# A helical minibinder against a ribosomal subunit interface protein

The starting design was an 84-residue minibinder that laid its second and third helices against a ribosomal subunit interface protein from Planctomycetaceae, possibly one domain of the full protein. Nothing here was measured: every structure was predicted, and every statement about binding was inferred from those structures.

Target: MRVLCDIDKTLPTLVRPVAEQKTASKLDRFAESVEEVHVMVKDLNGPKGGIDTECQIRVRLRNMPPVIVQQRSESIGKALYNALERASRNVARSIEKQTQRLHGANRRLPRTA

Starting design: HKEIIKLLEKLEKEVKKRKPNKKEILKILQQLLKYLEKYKDSKFYKKFIEILSVFLENIDAEEFSDEVRKKFINKIRKLKKELQ

Folding the sequences together gives this model.
């Protein structure tokens, strides 16, 4: 599983190792199905008051459509955390759907209901 | 290990101050990252990332709350114990 992080240069340099490690830790259980994870963290505010951070995560999956999520927060950590939670849930759903099509689709699918 | 523990002790001392110098904390964290980045698969690195996360969550605050300070110190001490 390859993790690529693009961190806005206006954000602290320490964001990259946090993004890399949290992404790897959260998605490692799916490593057999995940080819690449691209994490993008942007600072939306610039000269405005307040913190407004956007985290986009694109998960490229083997033999499945990619999972793409976006999360916005005042906190860098919350944007990253929430984006990873959603990405993890969506990846799990995609794998479960594929598993059901390959292994159990003809046992429990109602044809007459 | 001795250099990492020394930096963690310096970090803990700075976090305990009433008005921690965040530029000094950032400098210490960057030095720790240099030593720990070659061990990215280790429990040491994961515990260090937890420390970084606490700092980044509170980077814009003028002061650390008592709750944040305790969280910081607890995570620093856990990493020190792991290294000893």
């Amino acid at each position: 599983m390859r993790v690529l992080c693009d961190i806005d240069k206006t954000l602290p340099t320490l964001v990259r190792p946090v993004a890399e490690q949290k992404t790897a830790s959260k998605l490692d259980r799916f490593a057999e199905s995940v080819e690449e994870v691209h994490v993008m963290v942007k600072d939306l505010n610039g000269p405005k008051g307040g913190i407004d951070t956007e985290c986009q995560i694109r998960v490229r999956l083997r033999n499945m459509p990619p999972v793409i999520v976006q999360q916005r927060s005042e906190s860098i950590g919350k944007a990253l955390y929430n984006a990873l939670e959603r990405a993890s849930r969506n990846v799990a759903r995609s794998i479960e759907k594929q598993t059901q099509r390959l292994h159990g689709a003809n046992r429990r699918l109602p044809r007459t209901a | 290990h001795k250099e990492i523990i020394k930096l963690l002790e310096k970090l803990e001392k700075e976090v305990k101050k009433r008005k921690p110098n965040k530029k000094e904390i950032l400098k210490i964290l960057q030095q720790l990252l240099k030593y720990l980045e070659k061990y990215k698969d280790s429990k040491f690195y994961k515990k260090f990332i937890e420390i970084l996360s606490v700092f980044l969550e509170n980077i814009d605050a003028e002061e650390f709350s008592d709750e944040v300070r305790k969280k910081f110190i607890n995570k620093i001490r856990k990493l020190k114990k792991e290294l000893q």

From the binder's second helix, Leu26, Leu29, Gln30 and Leu33 gathered around target Leu14, with Gln30 also hydrogen-bonding to target Thr13. From the third, Tyr45, Ile49, Leu52 and Leu56 ran along a mostly nonpolar stretch between target Pro12 and Gln21. Binder Ile59, in the following loop, rested on target Pro12. All changes below were made in the binder, and each trial was compared with the parent sequence, meaning the best design up to that point.

## The face around target Leu14, Pro17 and Val18

Trial 1 combined L33A with L56E and was predicted to diminish binding greatly. Binder Leu33 had covered target Leu14 and Pro17, while Leu56 had lain against target Pro12, Val15 and Val18. The variant could not be placed reliably on the target. Alanine removes nonpolar surface and glutamate brings charge into a greasy patch, so either could have been responsible.

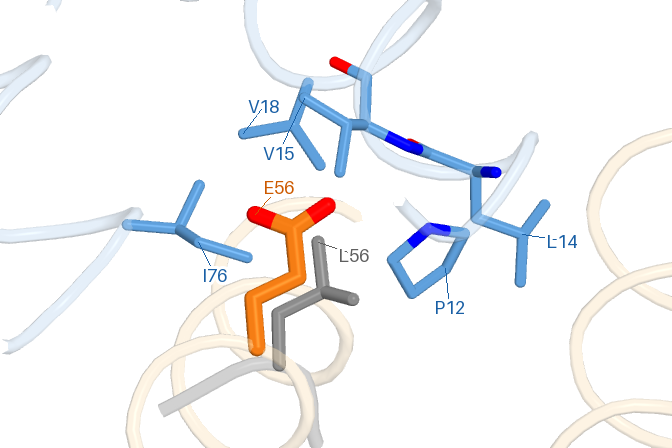
The L56E change beside target Pro12, Leu14, Val15, Val18 and Ile76, with the old side chain gray, the new one orange and target residues blue. In every panel, a dashed line is a polar contact in that particular model; the text goes by what most predictions agree on, which may be fewer bonds.

In trial 2, K46R and I49F were predicted to diminish binding sharply, leaving no dependable pose. Binder Lys46 had only grazed target Gln21, whereas Ile49 had fitted against target Pro17, Val18 and Gln21. The bulkier ring at 49 was the likelier culprit, though the pair was not separated.

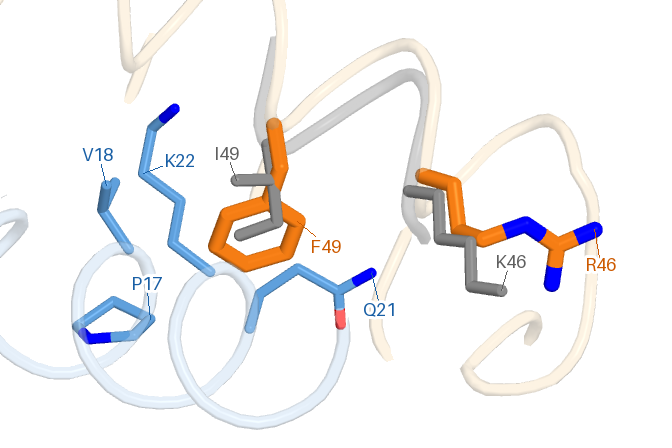
I49F and K46R near target Pro17, Val18, Gln21 and Lys22.

Trial 3, L29F with Y45Q, was also predicted to diminish binding by a large margin. Binder Leu29 had touched target Leu14, and Tyr45 had leaned on target Gln21. With a ring added at one site and removed at the other, the binder's placement became too uncertain to assign new contacts.

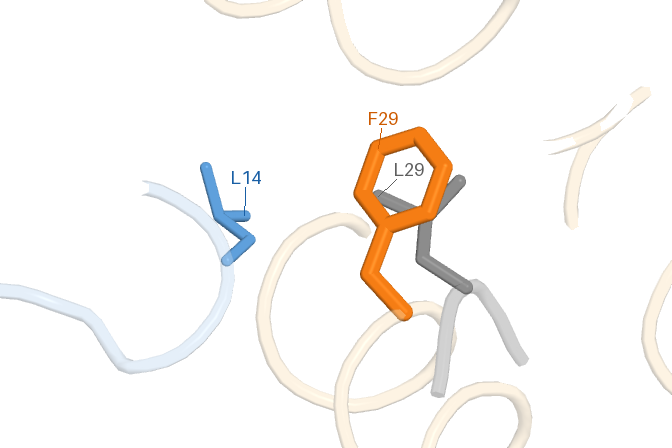
L29F next to target Leu14.

L33Y and I59M, in trial 4, were predicted to boost binding. Binder Tyr33 still covered target Leu14 and Pro17, and Met59 still met target Pro12. Aromatic rings sit well against proline, and flexible methionine can adapt to an uneven surface, so either may have improved the fit. The contacts alone did not explain the gain, since binder Leu26 and Leu29 eased away from target Leu14 and Gln30 lost its hydrogen bond. Both changes entered the parent sequence.

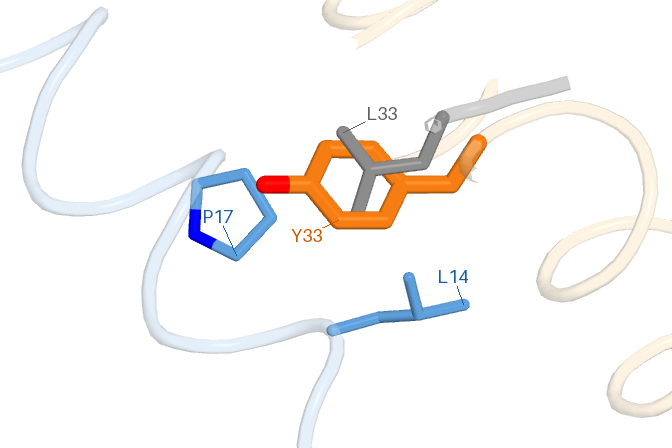
L33Y against target Leu14 and Pro17.

## The third helix and its surroundings

Trial 5 introduced L29W and S53Y, which were predicted to diminish binding. Binder Trp29 reached target Leu14 more fully than leucine had. Where Ser53 had skimmed target Val18 and Lys22, Tyr53 pressed against them and hydrogen-bonded to the backbone of target Gly77. Binder Gln30 also regained its bond to target Thr13. The added contacts did not account for the outcome, although the large rings may have carried a cost in strain.

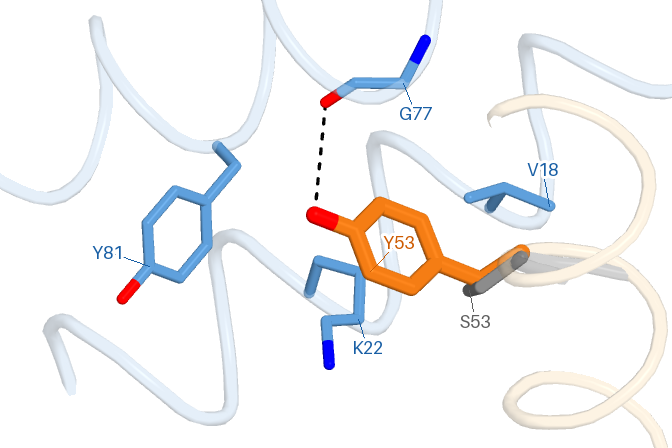
S53Y among target Val18, Lys22, Gly77 and Tyr81.

For K40I with E57K, in trial 6, the prediction was diminished binding. Isoleucine at binder loop position 40 gave up the salt bridge that lysine had made with target Glu20. Binder Lys57 kept the backbone hydrogen bond to target Ser75 and the contact with Gly77, and it added target Tyr81. Binder Leu56 gained a backbone bond to target Gly77. The lost salt bridge may have outweighed these additions.

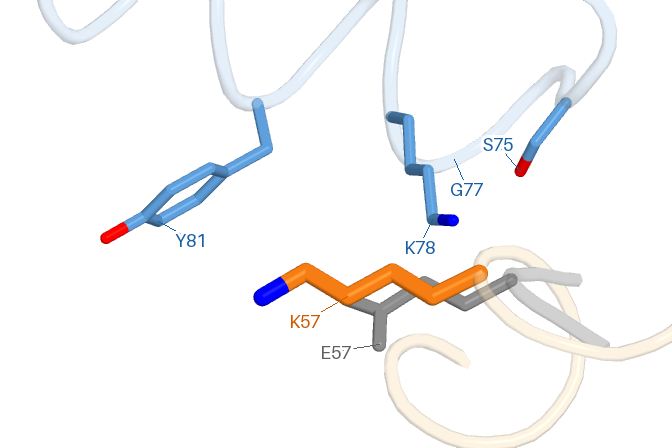
E57K alongside target Ser75, Gly77, Lys78 and Tyr81.

Trial 7 paired I49F with E57N and was predicted to diminish binding severely. Binder Phe49 met the same target residues as isoleucine, Pro17, Val18 and Gln21, but Asn57 lost the backbone bond to target Ser75 and only brushed that region. A ring at 49 might have shifted the helix, or the shorter residue at 57 might have loosened its end.

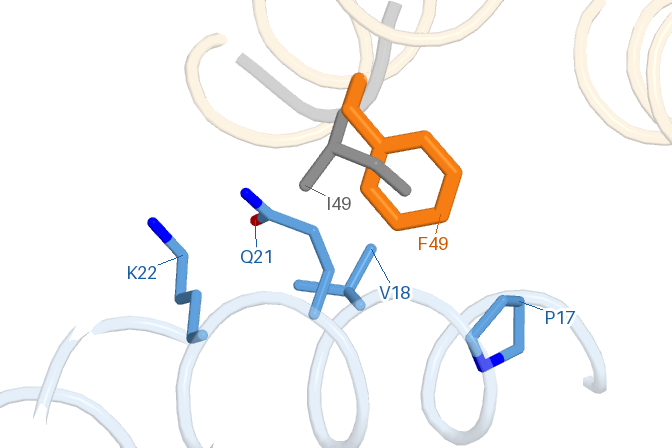
I49F facing target Pro17, Val18, Gln21 and Lys22.

With L26V and L29E, trial 8 was predicted to leave binding essentially unchanged. Both binder leucines had been only marginally in touch with target Leu14, as were their replacements, and Gln30 recovered its bond to target Thr13. These positions seemed peripheral enough to accept a smaller side chain and a negative charge. The parent sequence was retained.

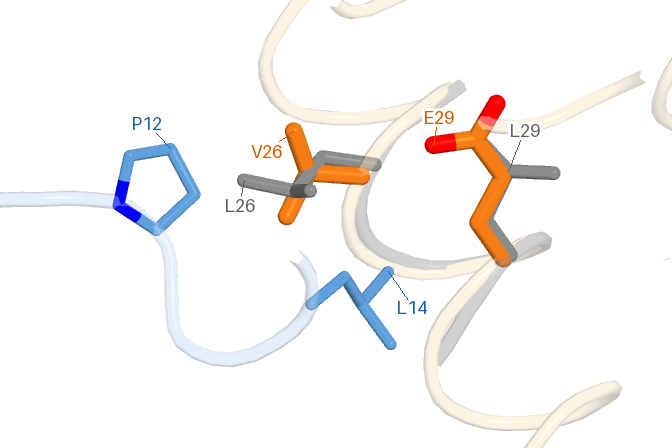
L26V and L29E near target Pro12 and Leu14.

Trial 9 joined L26V to I49V and was predicted to diminish binding. Binder Val26 again skirted target Leu14. Val49, one carbon shorter than isoleucine, held target Val18 and Gln21 but lost Pro17, which binder Leu52 picked up. Because L26V had been tolerated in trial 8, suspicion fell on incomplete filling at 49.

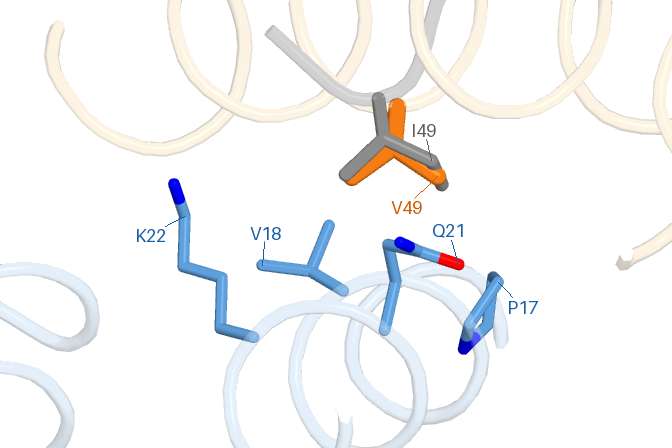
I49V beside target Pro17, Val18, Gln21 and Lys22.

In trial 10, E57K and D60H were predicted to boost binding, and both were carried forward. Binder Lys57 again reached target Tyr81, whose ring suits lysine's long aliphatic stem, while Leu56 gained backbone hydrogen bonds to target Ser75 and Gly77. Binder His60, like the aspartate before it, lay just within reach of target Glu74 and Ser75. Removing a negative charge near that glutamate may have helped. Unlike trial 6, this variant also kept binder Lys40.

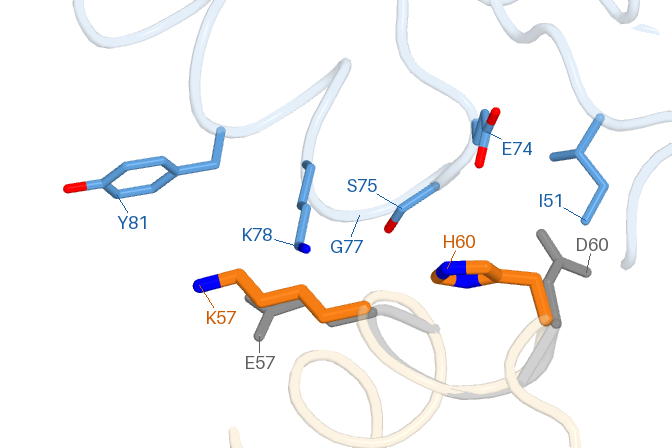
E57K and D60H near target Ile51, Glu74, Ser75, Gly77, Lys78 and Tyr81.

## The nonpolar patch and its rim

Trial 11 made I49R and L56F, and was predicted to diminish binding drastically. Binder Ile49 had covered target Pro17, Val18 and Gln21, and Leu56 had sat on target Val15 and Val18. No trustworthy complex emerged. Arginine would place charge on a nonpolar surface, and phenylalanine might crowd a site where the two backbones approached closely.

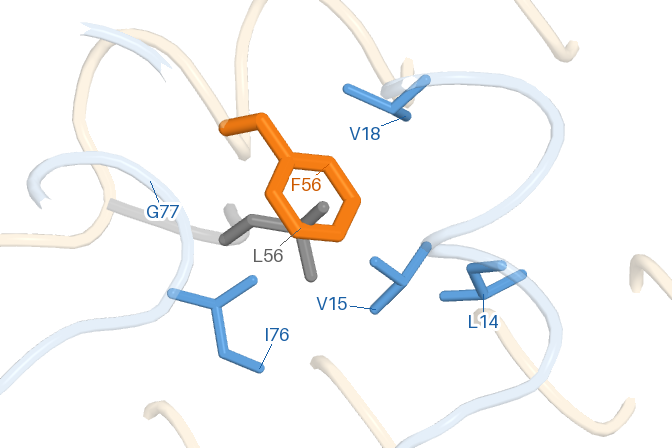
L56F among target Leu14, Val15, Val18, Ile76 and Gly77.

The two lysines of trial 12, L29K and Q30K, were predicted to diminish binding steeply, and no settled pose was found. Binder Gln30 had rested against target Leu14, with Leu29 at the fringe. Since position 29 had accepted glutamate, charge as such was an unlikely explanation. Positive charge may have been unwelcome on this already lysine-rich helix.

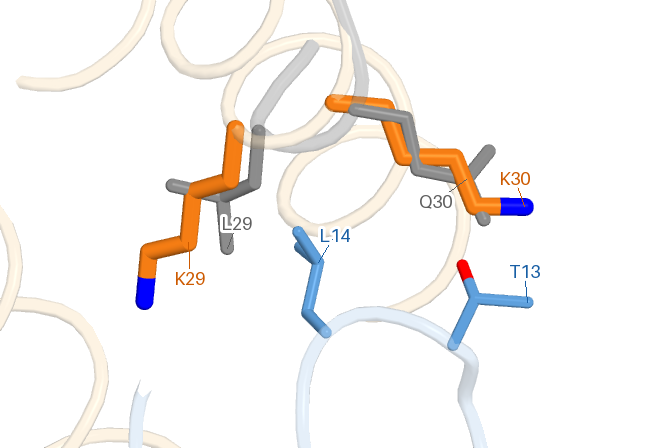
Q30K and L29K beside target Thr13 and Leu14.

Trial 13, carrying Y45D and L56E, was predicted to diminish binding greatly and gave no reliable docking. Binder Tyr45 had been only loosely associated with target Pro17 and Gln21, but Leu56 had covered target Val15 and Val18. As in trial 1, the cost of stripping water from a carboxylate at 56 was a plausible cause.

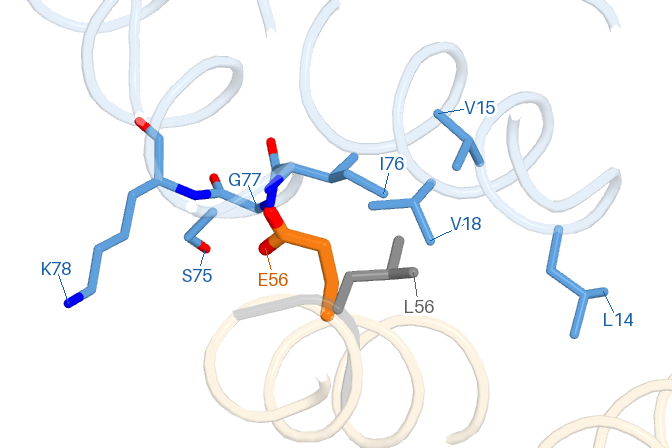
L56E laid onto the parent sequence's pose, near target Leu14, Val15, Val18, Ser75, Ile76, Gly77 and Lys78.

Binding was predicted to diminish in trial 14, which combined L26W and E50Y. Binder Trp26 extended leucine's contact with target Pro12 to Leu14, but Met59 lost its hold on that proline. Binder Tyr50 abandoned the salt bridge from glutamate to target Lys22 and found no lasting partner. Either loss could have mattered.

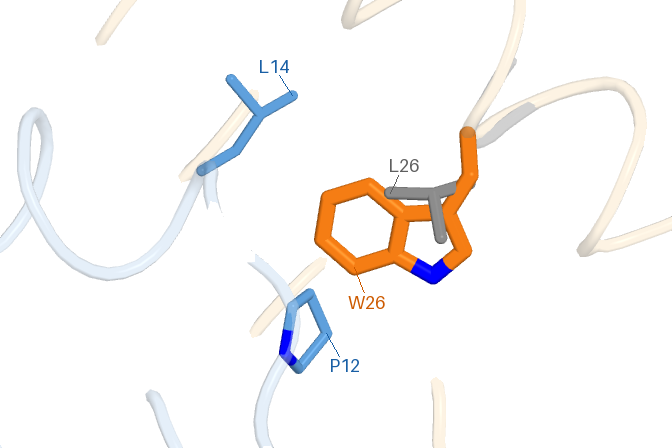
L26W over target Pro12 and Leu14.

## The loop near target Glu74 and the other margins

Trial 15 brought in L29I and H60R and was predicted to diminish binding strongly. Binder Ile29 moved closer to target Leu14. Arg60 left histidine's place near target Glu74 and Ser75, reaching target Ile51 and Ile76 and hydrogen-bonding to Thr53. Binder Leu56 lost its backbone bond to target Ser75, suggesting that the long arginine found its partners at the expense of the backbone fit.

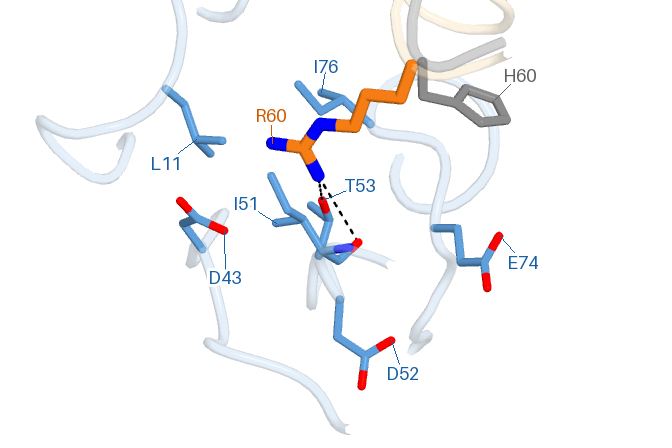
H60R near target Ile51, Thr53, Glu74 and Ile76.

L11V and Q30E, the changes of trial 16, were predicted to boost binding and joined the parent sequence. Position 11, in the binder's first helix, had no persistent target contact before or after. Binder Glu30 lay against target Leu14 as glutamine had, and His60 settled onto target Glu74. These small shifts left the gain largely unexplained, though glutamate may have balanced the binder's nearby lysines.

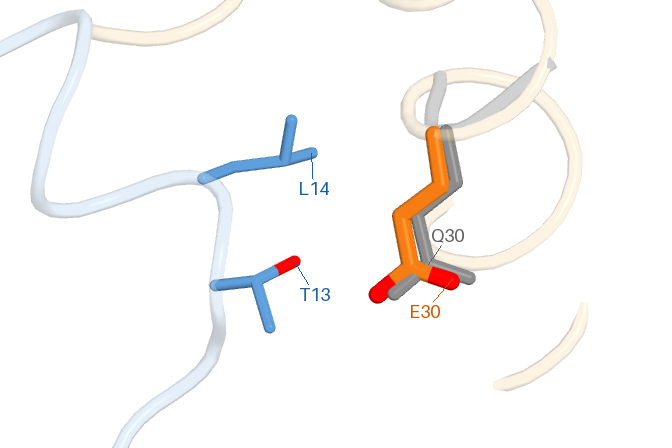
Q30E next to target Thr13 and Leu14.

Trial 17 tested K57T with H60Y, and binding was predicted to diminish. Binder Thr57 preserved the backbone bond to target Ser75 and the contact with Lys78, but no longer reached Gly77 or Tyr81. Binder Tyr60 traded histidine's contacts with target Ile51, Glu74 and Ser75 for Ile76. Both changes thus reduced coverage of this edge.

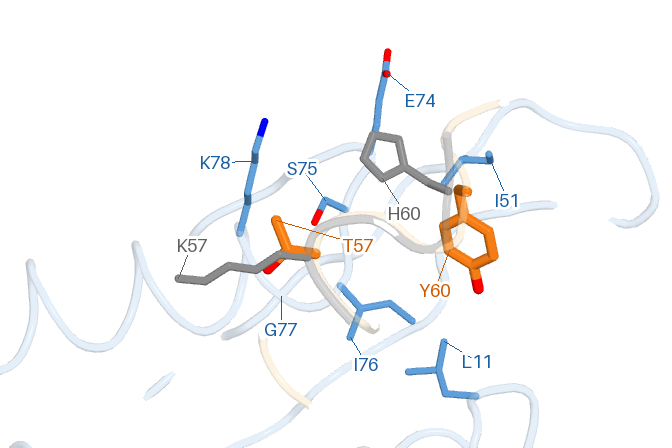
K57T and H60Y around target Ile51, Glu74, Ser75, Ile76, Gly77 and Lys78.

In trial 18, I49A and H60Q were predicted to diminish binding heavily. Binder Ala49 kept only target Gln21, losing Pro17, Val18 and Lys22, and the salt bridge from binder Glu50 to target Lys22 disappeared. Binder Gln60 hydrogen-bonded to the backbone of target Glu74 and Ile76, and Lys40 paired with target Glu20. These polar gains apparently could not offset a gap in the nonpolar center.

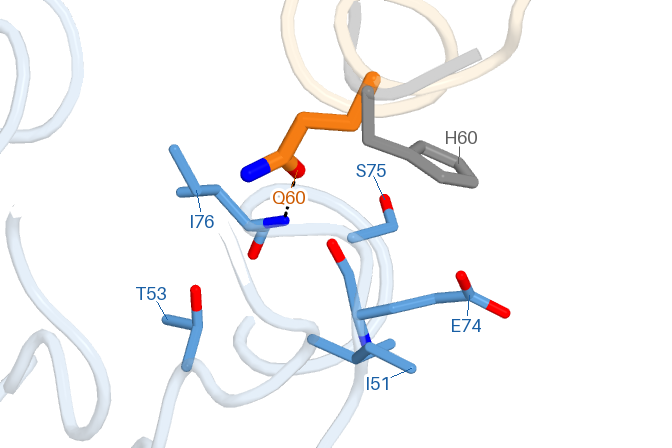
H60Q beside target Ile51, Thr53, Glu74, Ser75 and Ile76.

Trial 19, H1M with S53E, was predicted to make no appreciable difference to binding, and the parent sequence stayed. The binder's first residue remained away from the target. Binder Glu53 formed a salt bridge with target Lys22, which serine had scarcely reached, but Glu50 lost its own bridge to that lysine. One ion pair seemed simply to replace another.

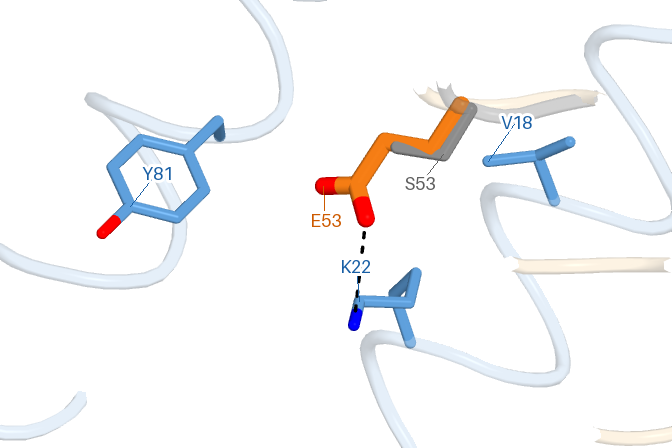
S53E near target Val18, Lys22 and Tyr81.

## What the target wants from a binder

The best design came from trial 16 and carried L11V, Q30E, L33Y, E57K, I59M and D60H. It had a confidently modelled interface and was predicted to bind far better than the starting design.

Final design: HKEIIKLLEKVEKEVKKRKPNKKEILKILEQLYKYLEKYKDSKFYKKFIEILSVFLKNMHAEEFSDEVRKKFINKIRKLKKELQ

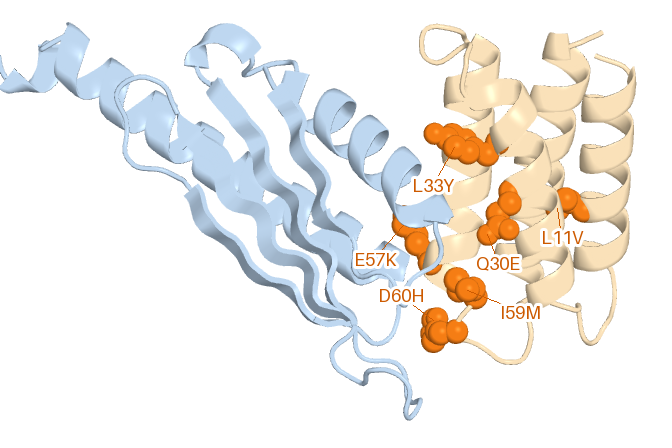
The whole final complex, with the target pale blue, the binder pale orange and side chains that differ from the start as orange spheres.

The predictions favored a center of medium-sized aliphatic side chains, with binder Ile49, Leu52 and Leu56 covering target Leu14, Val15, Pro17 and Val18. Every variant that replaced Ile49 or Leu56 fared worse, although each carried a second change, and Leu52 was never varied. Beside this center, the favored design placed binder Tyr33 over target Leu14 and Pro17, Glu30 against Leu14, and Leu26 and Met59 on Pro12.

At the rim, the models favored an acidic partner for target Lys22, supplied by binder Glu50 or equally by Glu53. They also favored a long lysine at binder 57 reaching target Tyr81, histidine at 60 beside target Glu74, and backbone hydrogen bonds from binder 56 and 57 to target Gly77 and Ser75.

The predictions argued against charge or extra bulk at binder 49 and 56, a smaller residue at 49, paired lysines at 29 and 30, and giving up salt bridges without replacement. Large rings at 26, 29 and 53 appeared only in poorer variants, even when they added contacts.